Engineer: The target is the CS domain of human ubiquitin carboxyl-terminal hydrolase 19: LAFVKNDSYEKGPDSVVVHVYVKEICRDTSRVLFREQDFTLIFQTRDGNFLRLHPGCGPHTTFRWQVKLRNLIEPEQCTFCFTASRIDICLRKRQSQRWGGLE

The starting nanobody, numbered sequentially along its chain, is: EVQLVESGGGLVQPGGSLRLSCAASGFTDKLAILGWFRQAPGQEREFVAWILLIFGDTYYSDSAKGRFTISRDNAKNTVYLQMNSLKPEDTGVYFCAKGRVVTSSRLSVDSWGQGTQVTVSS

In silico complex, binder last:
Amino acid sequence: LAFVKNDSYEKGPDSVVVHVYVKEICRDTSRVLFREQDFTLIFQTRDGNFLRLHPGCGPHTTFRWQVKLRNLIEPEQCTFCFTASRIDICLRKRQSQRWGGLE
Amino acid sequence: EVQLVESGGGLVQPGGSLRLSCAASGFTDKLAILGWFRQAPGQEREFVAWILLIFGDTYYSDSAKGRFTISRDNAKNTVYLQMNSLKPEDTGVYFCAKGRVVTSSRLSVDSWGQGTQVTVSS
């Protein structure tokens, strides 16, 4: 398993929450970029378990993970938070409709 | 020190095209965002587009979508703005900027270039 472990769920009529399971994110070199129908996670990490899954990578490697979304979001109302154990991303749906899936 | 040098502005007729360049130097920020803003007389600077230098991800204002393309040449440390189908309302001084994304269209700008004039007039 040499990729970013993640899951997601719909939180009420207006939001989708995405969890990305990477620890020890370097906050000053990591960011989530939101566009109208995707988001891009840019990050560096010292998470040894994650780095072992990516041969040739280390703490100075910058990783990119982009998700093309099933429906439109409002980029200016989306948020993210780096926690001790994961990255939490909250997507604000443009239309208050059930998506039935992230992608 | 950060240096941002714009070029490529000029006078063009409506419907015409221009390609702006921004030569950038003096920073090592891996998450550097370079962007274009424009300013008409008596108006505040308006976001046009940005590009994330390391990966090339882009974002455009509503007024730029479909007509303008931001791009990069990392070998030359240069960012371009290809402007097509120009309209008189595109007239203004175009500034290259370095910063970070606060929200999709809003940057926290660290450094500004001197600007290059674009005039769209018949």

Analyst: Every structure and outcome here is computed, and none is measured.

Engineer: Does F to Y at position 55, in CDR2, impair predicted binding?

Analyst: Yes, predicted binding is impaired. F55 rests against the target's I42, T62 and R64. Tyrosine keeps those contacts and adds hydrogen bonds to the backbone of T62 and F63. However, binder I54 leaves target T62, and backbone bonds to target R35 and E76 disappear, which may outweigh the gain.

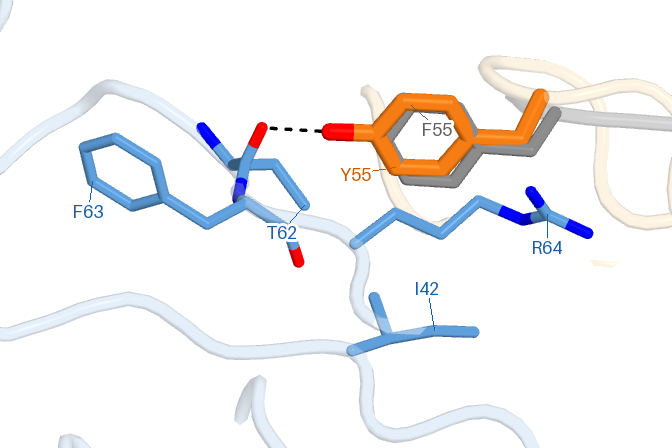
F to Y at position 55, with the old side chain gray, the new one orange, and target I42, T62, F63 and R64 blue. Dashes in these pictures mark polar contacts in a single prediction; the description keeps to bonds found in a majority of the models.

Engineer: Does R to G at position 100 with T to S at position 103 outperform the reference, still the starting design?

Analyst: No, it is predicted to underperform. CDR3 position 100 only grazes target R31 either way. T103 hydrogen-bonds to target E76, whereas serine lies against F80, and binder S104 and S105 lose hydrogen bonds too. That network seems disturbed, though neither substitution can be blamed alone.

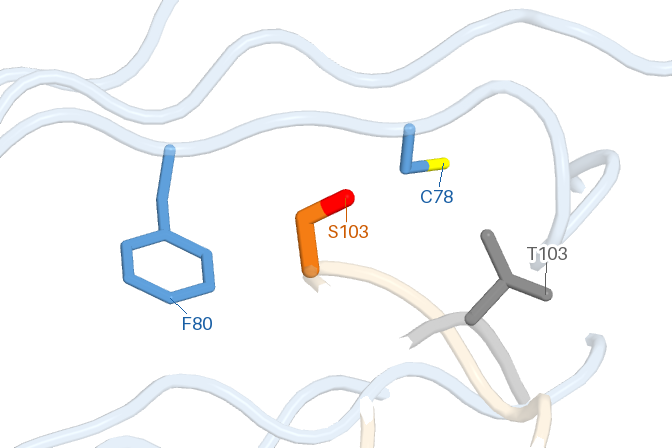
T to S at position 103 near target C78 and F80, with the old binder laid onto the new pose.

Engineer: Does L to G at position 107 strengthen the modelled hold on the target?

Analyst: No, predicted binding gets far weaker, with no reliable placement of the binder. L107 in CDR3 has no steady target contact, so contacts don't explain this. Glycine may make the loop too flexible.

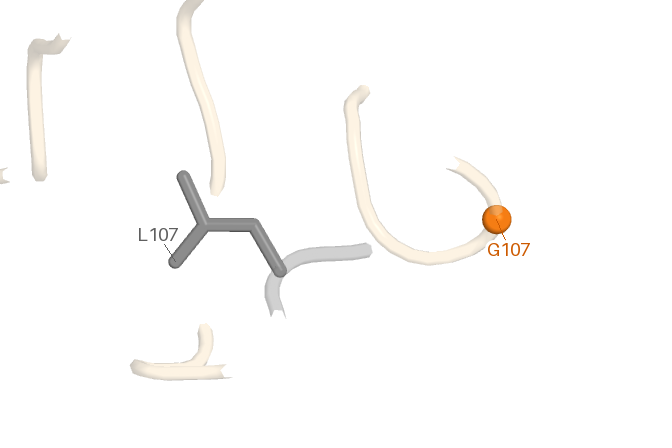
L to G at position 107, with the old binder laid onto the new pose and no target residue close enough to draw.

Engineer: Is Y to D at position 59 expected to impair binding?

Analyst: Yes, modelled binding suffers. Both side chains touch target R35 from CDR2. New contacts form with target R31 and Q66, but CDR3 loses packing on L33 and hydrogen bonds to E76 and F34, so the cost may be indirect.

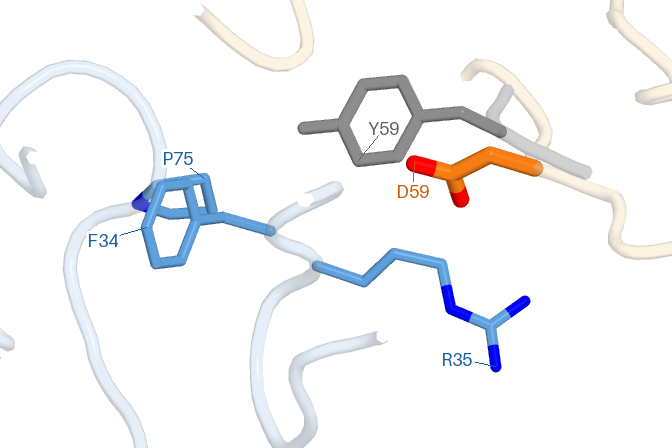
Y to D at position 59, with target F34, R35 and P75.

Engineer: Is it fair to say S to H at position 104 outperforms the reference?

Analyst: No, it underperforms in the predictions. S104 hydrogen-bonds to the target's F34 backbone and sits against P75. Histidine bonds to target E76, while binder T103 and S105 lose their bonds to it. The bulkier ring probably rearranges this part of CDR3.

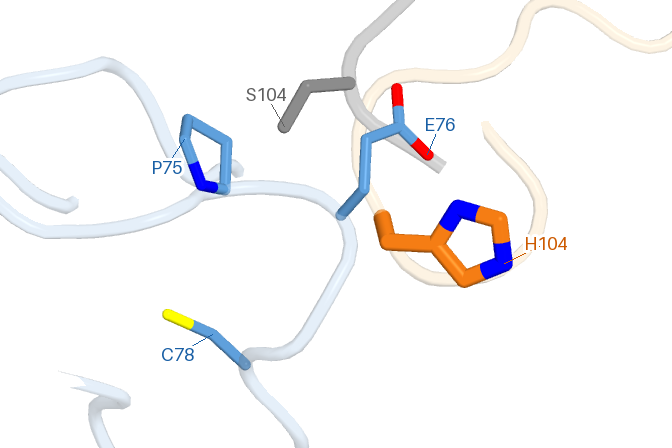
S to H at position 104 near target P75, E76 and C78, with the old binder laid onto the new pose.

Engineer: Do K to F at position 30 and F to R at position 55 together strengthen predicted binding?

Analyst: No, predicted binding is far weaker. K30 in CDR1 only brushes the target, while F55 lies against its I42, T62 and R64. Arginine could be repelled by R64, but this candidate has no dependable pose, and the two effects can't be separated.

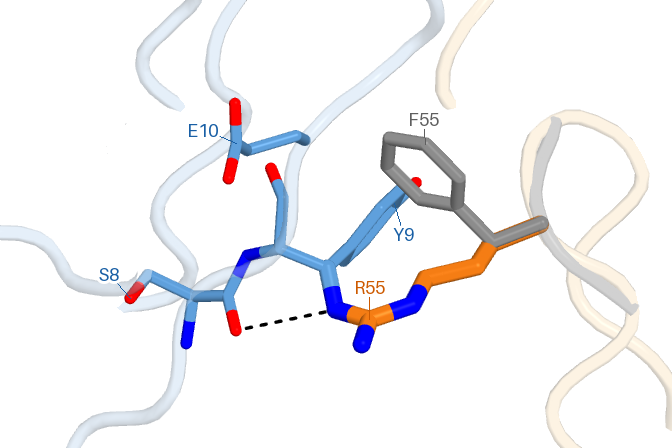
F to R at position 55 near target S8, Y9 and E10, with the old binder laid onto the new pose.

Engineer: Does K to N at position 30 impair modelled binding?

Analyst: No, it improves predicted binding, and this candidate becomes the reference. Lysine skims target Q44, H60 and T62, and asparagine skims Q44 and T62. Elsewhere, binder R100 gains a hydrogen bond to the target's D28 backbone, and binder S104 loses one to E76. These small shifts don't clearly explain the gain.

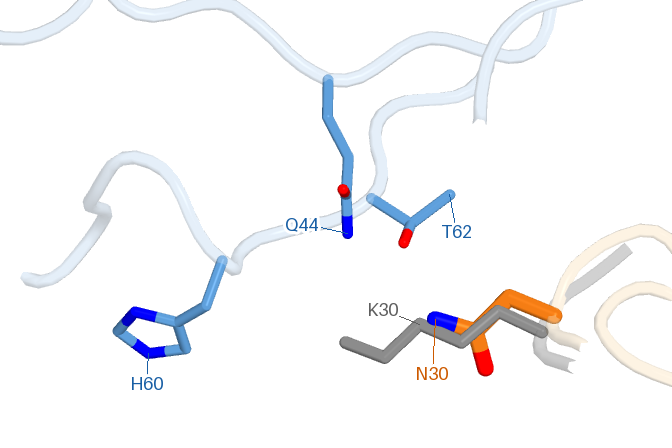
K to N at position 30, with target Q44, H60 and T62.

Engineer: Does N to K at position 30 with T to S at position 103 outperform this reference?

Analyst: No, it is predicted to underperform by a wide margin. Serine keeps the hydrogen bond to target E76, but lysine finds no steady contact, and neighboring binder L31 comes away from target S30 and I42. Undoing the helpful asparagine probably accounts for part of the drop.

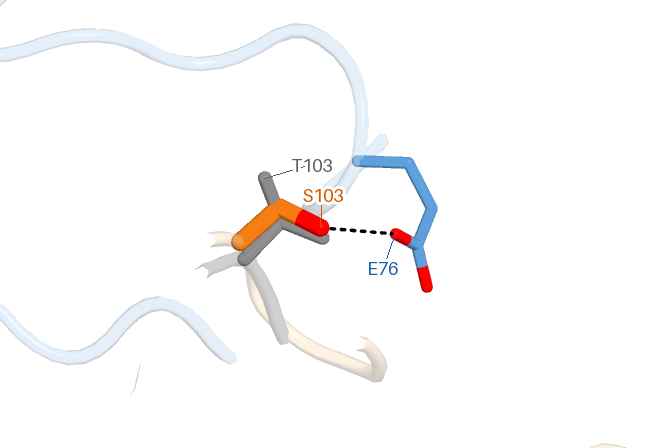
T to S at position 103, with target E76.

Engineer: Do L to I at position 34 and F to Y at position 55 strengthen the modelled hold?

Analyst: Yes, predicted binding strengthens slightly, and both carry forward. Binder position 34, in CDR1, has no lasting target contact either way. Y55 stays against target I42 and R64 and bonds to the T62 backbone, this time without losses elsewhere. Tyrosine alone does worse in the starting design, so its effect may depend on the surrounding sequence.

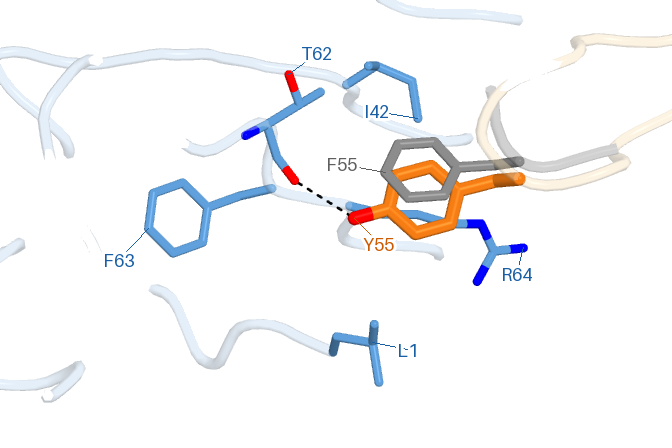
F to Y at position 55, with target L1, I42, T62, F63 and R64.

Engineer: Do V to E at position 102 and S to V at position 104 impair predicted binding?

Analyst: No, predicted binding is left about intact, and the reference stays. Position 102 trades a backbone hydrogen bond to target R31 for a salt bridge. Position 104 trades its bond to target F34 for packing against L33 and F34. These and other exchanges appear to cancel.

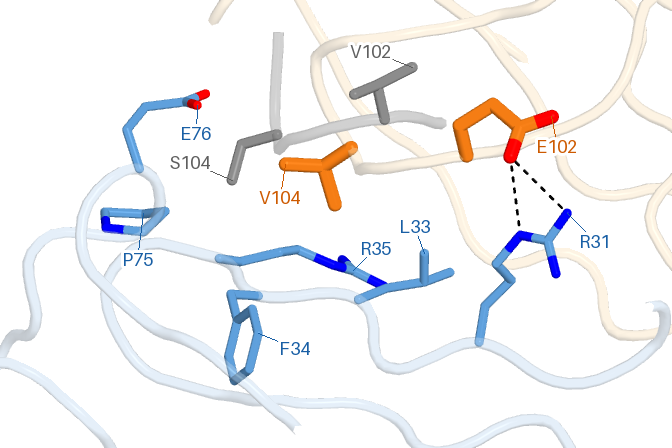
V to E at position 102 and S to V at position 104, with target R31, L33, F34 and E76.

Engineer: Would you say L to W at position 52 outperforms the reference?

Analyst: No, it is predicted to do far worse. L52 in CDR2 nestles against target I42, and with tryptophan no trustworthy pose emerges. The large ring probably doesn't fit where binder L31 and Y55 also meet I42.

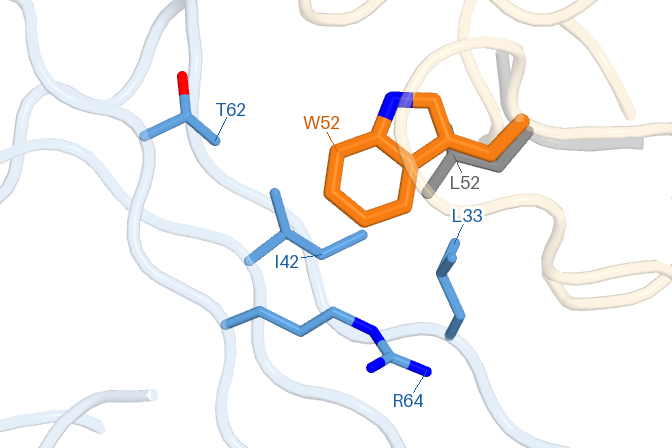
L to W at position 52, with target L33, I42, T62 and R64.

Engineer: Does T to D at position 58 strengthen computed binding?

Analyst: Yes, it strengthens predicted binding and joins the reference. This CDR2 position keeps its backbone hydrogen bond to target R35, and aspartate adds a salt bridge to the same arginine. Binder Y55 also gains packing on target T62. Pairing charges without sacrificing a contact is the likely benefit.

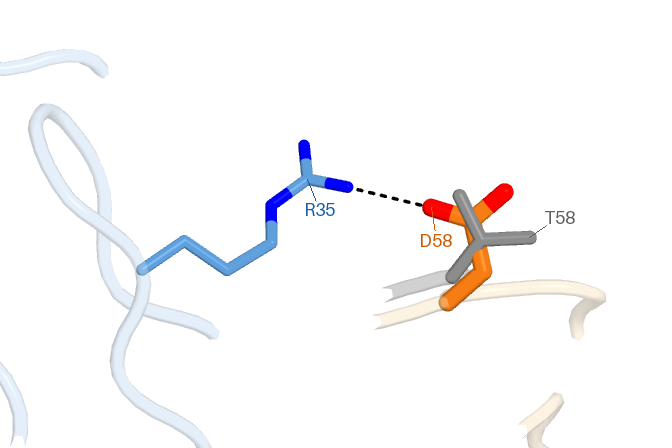
T to D at position 58, with target R35.

Engineer: Is R to H at position 100 expected to impair binding?

Analyst: No, modelled binding is about the same, so the reference keeps arginine. Histidine loses the bond to the target's D28 backbone, while binder N30 and Y59 gain contacts with target T62 and P75, respectively. That bond seems dispensable or compensated.

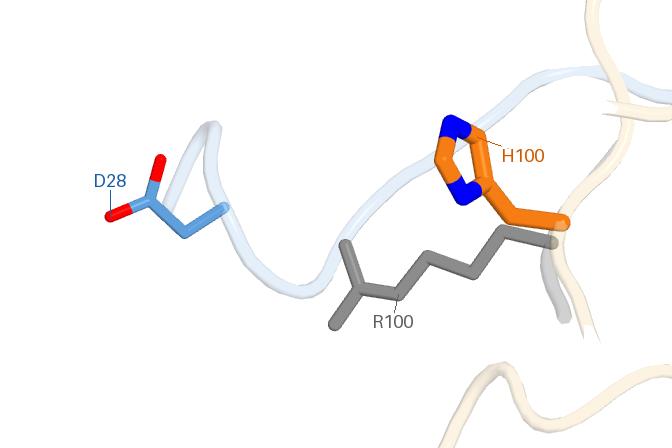
R to H at position 100, with target D28.

Engineer: Does the candidate with N to K at position 30 and S to T at position 104 outperform the reference?

Analyst: No, it falls far behind in the predictions. In the current reference, N30 hydrogen-bonds to target T62 and the T29 backbone, and lysine does neither. Threonine keeps the bond to target F34, but binder L31 and L52 both lose target I42. Lysine is the likelier cause, given its other results, though threonine may contribute.

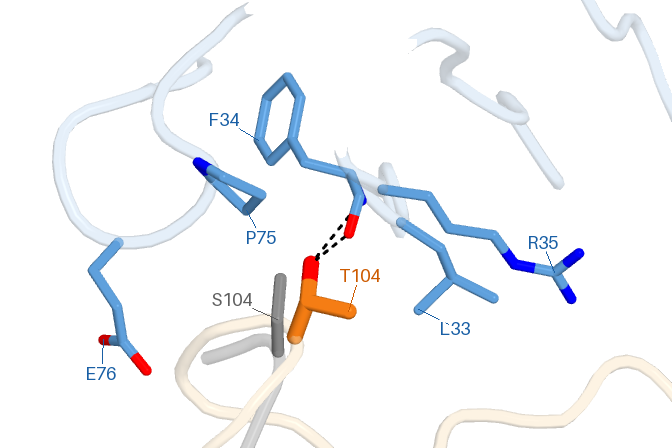
S to T at position 104, with target L33, F34, R35, P75 and E76.

Engineer: Does D to Y at position 57 strengthen the predicted hold?

Analyst: No, binding is predicted to get far weaker, and the binder's placement becomes uncertain. D57 in CDR2 forms a salt bridge with target R64. Tyrosine removes the charge and adds bulk, and either could be responsible.

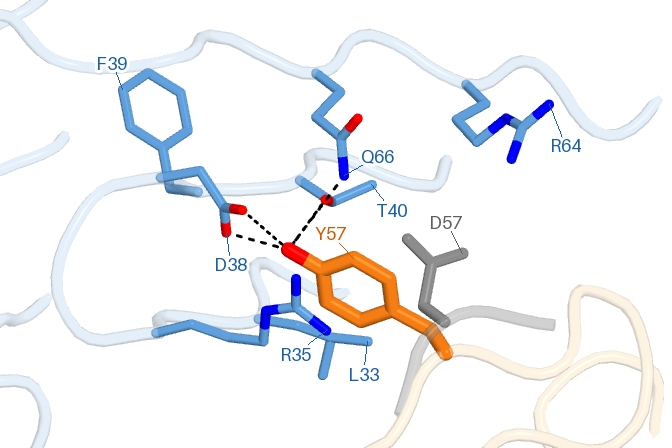
D to Y at position 57, with target residues including R35, T40, R64 and Q66.

Engineer: Does Y to F at position 55 impair modelled binding?

Analyst: No, predicted binding is essentially intact, and tyrosine stays. Phenylalanine loses the bond to the target's T62 backbone but still covers I42, T62 and R64 and adds F63. Binder N30 also lets go of target T29. The ring seems to matter more than the hydroxyl.

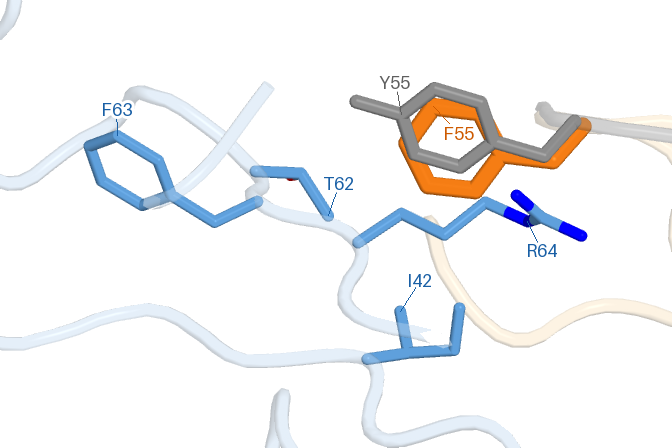
Y to F at position 55, with target I42, T62, F63 and R64.

Engineer: Which design comes out best overall?

Analyst: It carries K to N at position 30, L to I at position 34, F to Y at position 55 and T to D at position 58. It is predicted to bind far better than the start, with a confidently modelled interface: EVQLVESGGGLVQPGGSLRLSCAASGFTDNLAIIGWFRQAPGQEREFVAWILLIYGDDYYSDSAKGRFTISRDNAKNTVYLQMNSLKPEDTGVYFCAKGRVVTSSRLSVDSWGQGTQVTVSS

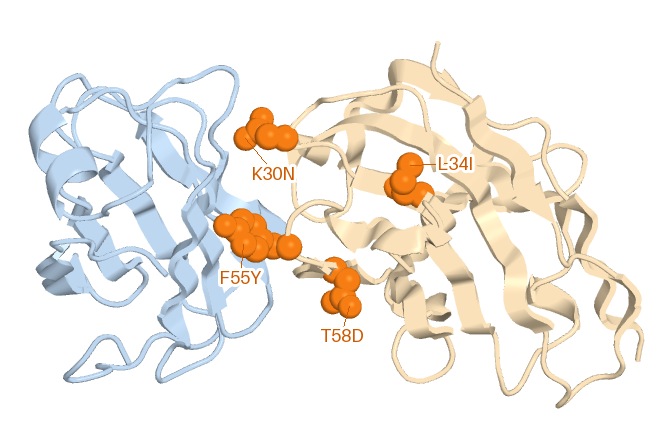
The final complex, with the target pale blue, the binder pale orange and the side chains that differ from the start as orange spheres.

Engineer: What does this target want from a binder?

Analyst: The predictions favor hydrophobic cover for target I42 from binder L31, L52 and an aromatic ring at 55, with W50 and V101 against target L33. They favor aspartates at 57 and 58, facing target R64 and R35, and asparagine over lysine at 30. In CDR3, small polar T103, S104 and S105 bond to target E76 and the F34 backbone, although valine at 104 is tolerated alongside glutamate at 102.

They disfavor tryptophan at 52, tyrosine at 57 and histidine at 104, all bulkier than what they replace, as well as aspartate at 59 and glycine at 107. Arginine at 55 and serine at 103 are suspect, but appear only in paired substitutions.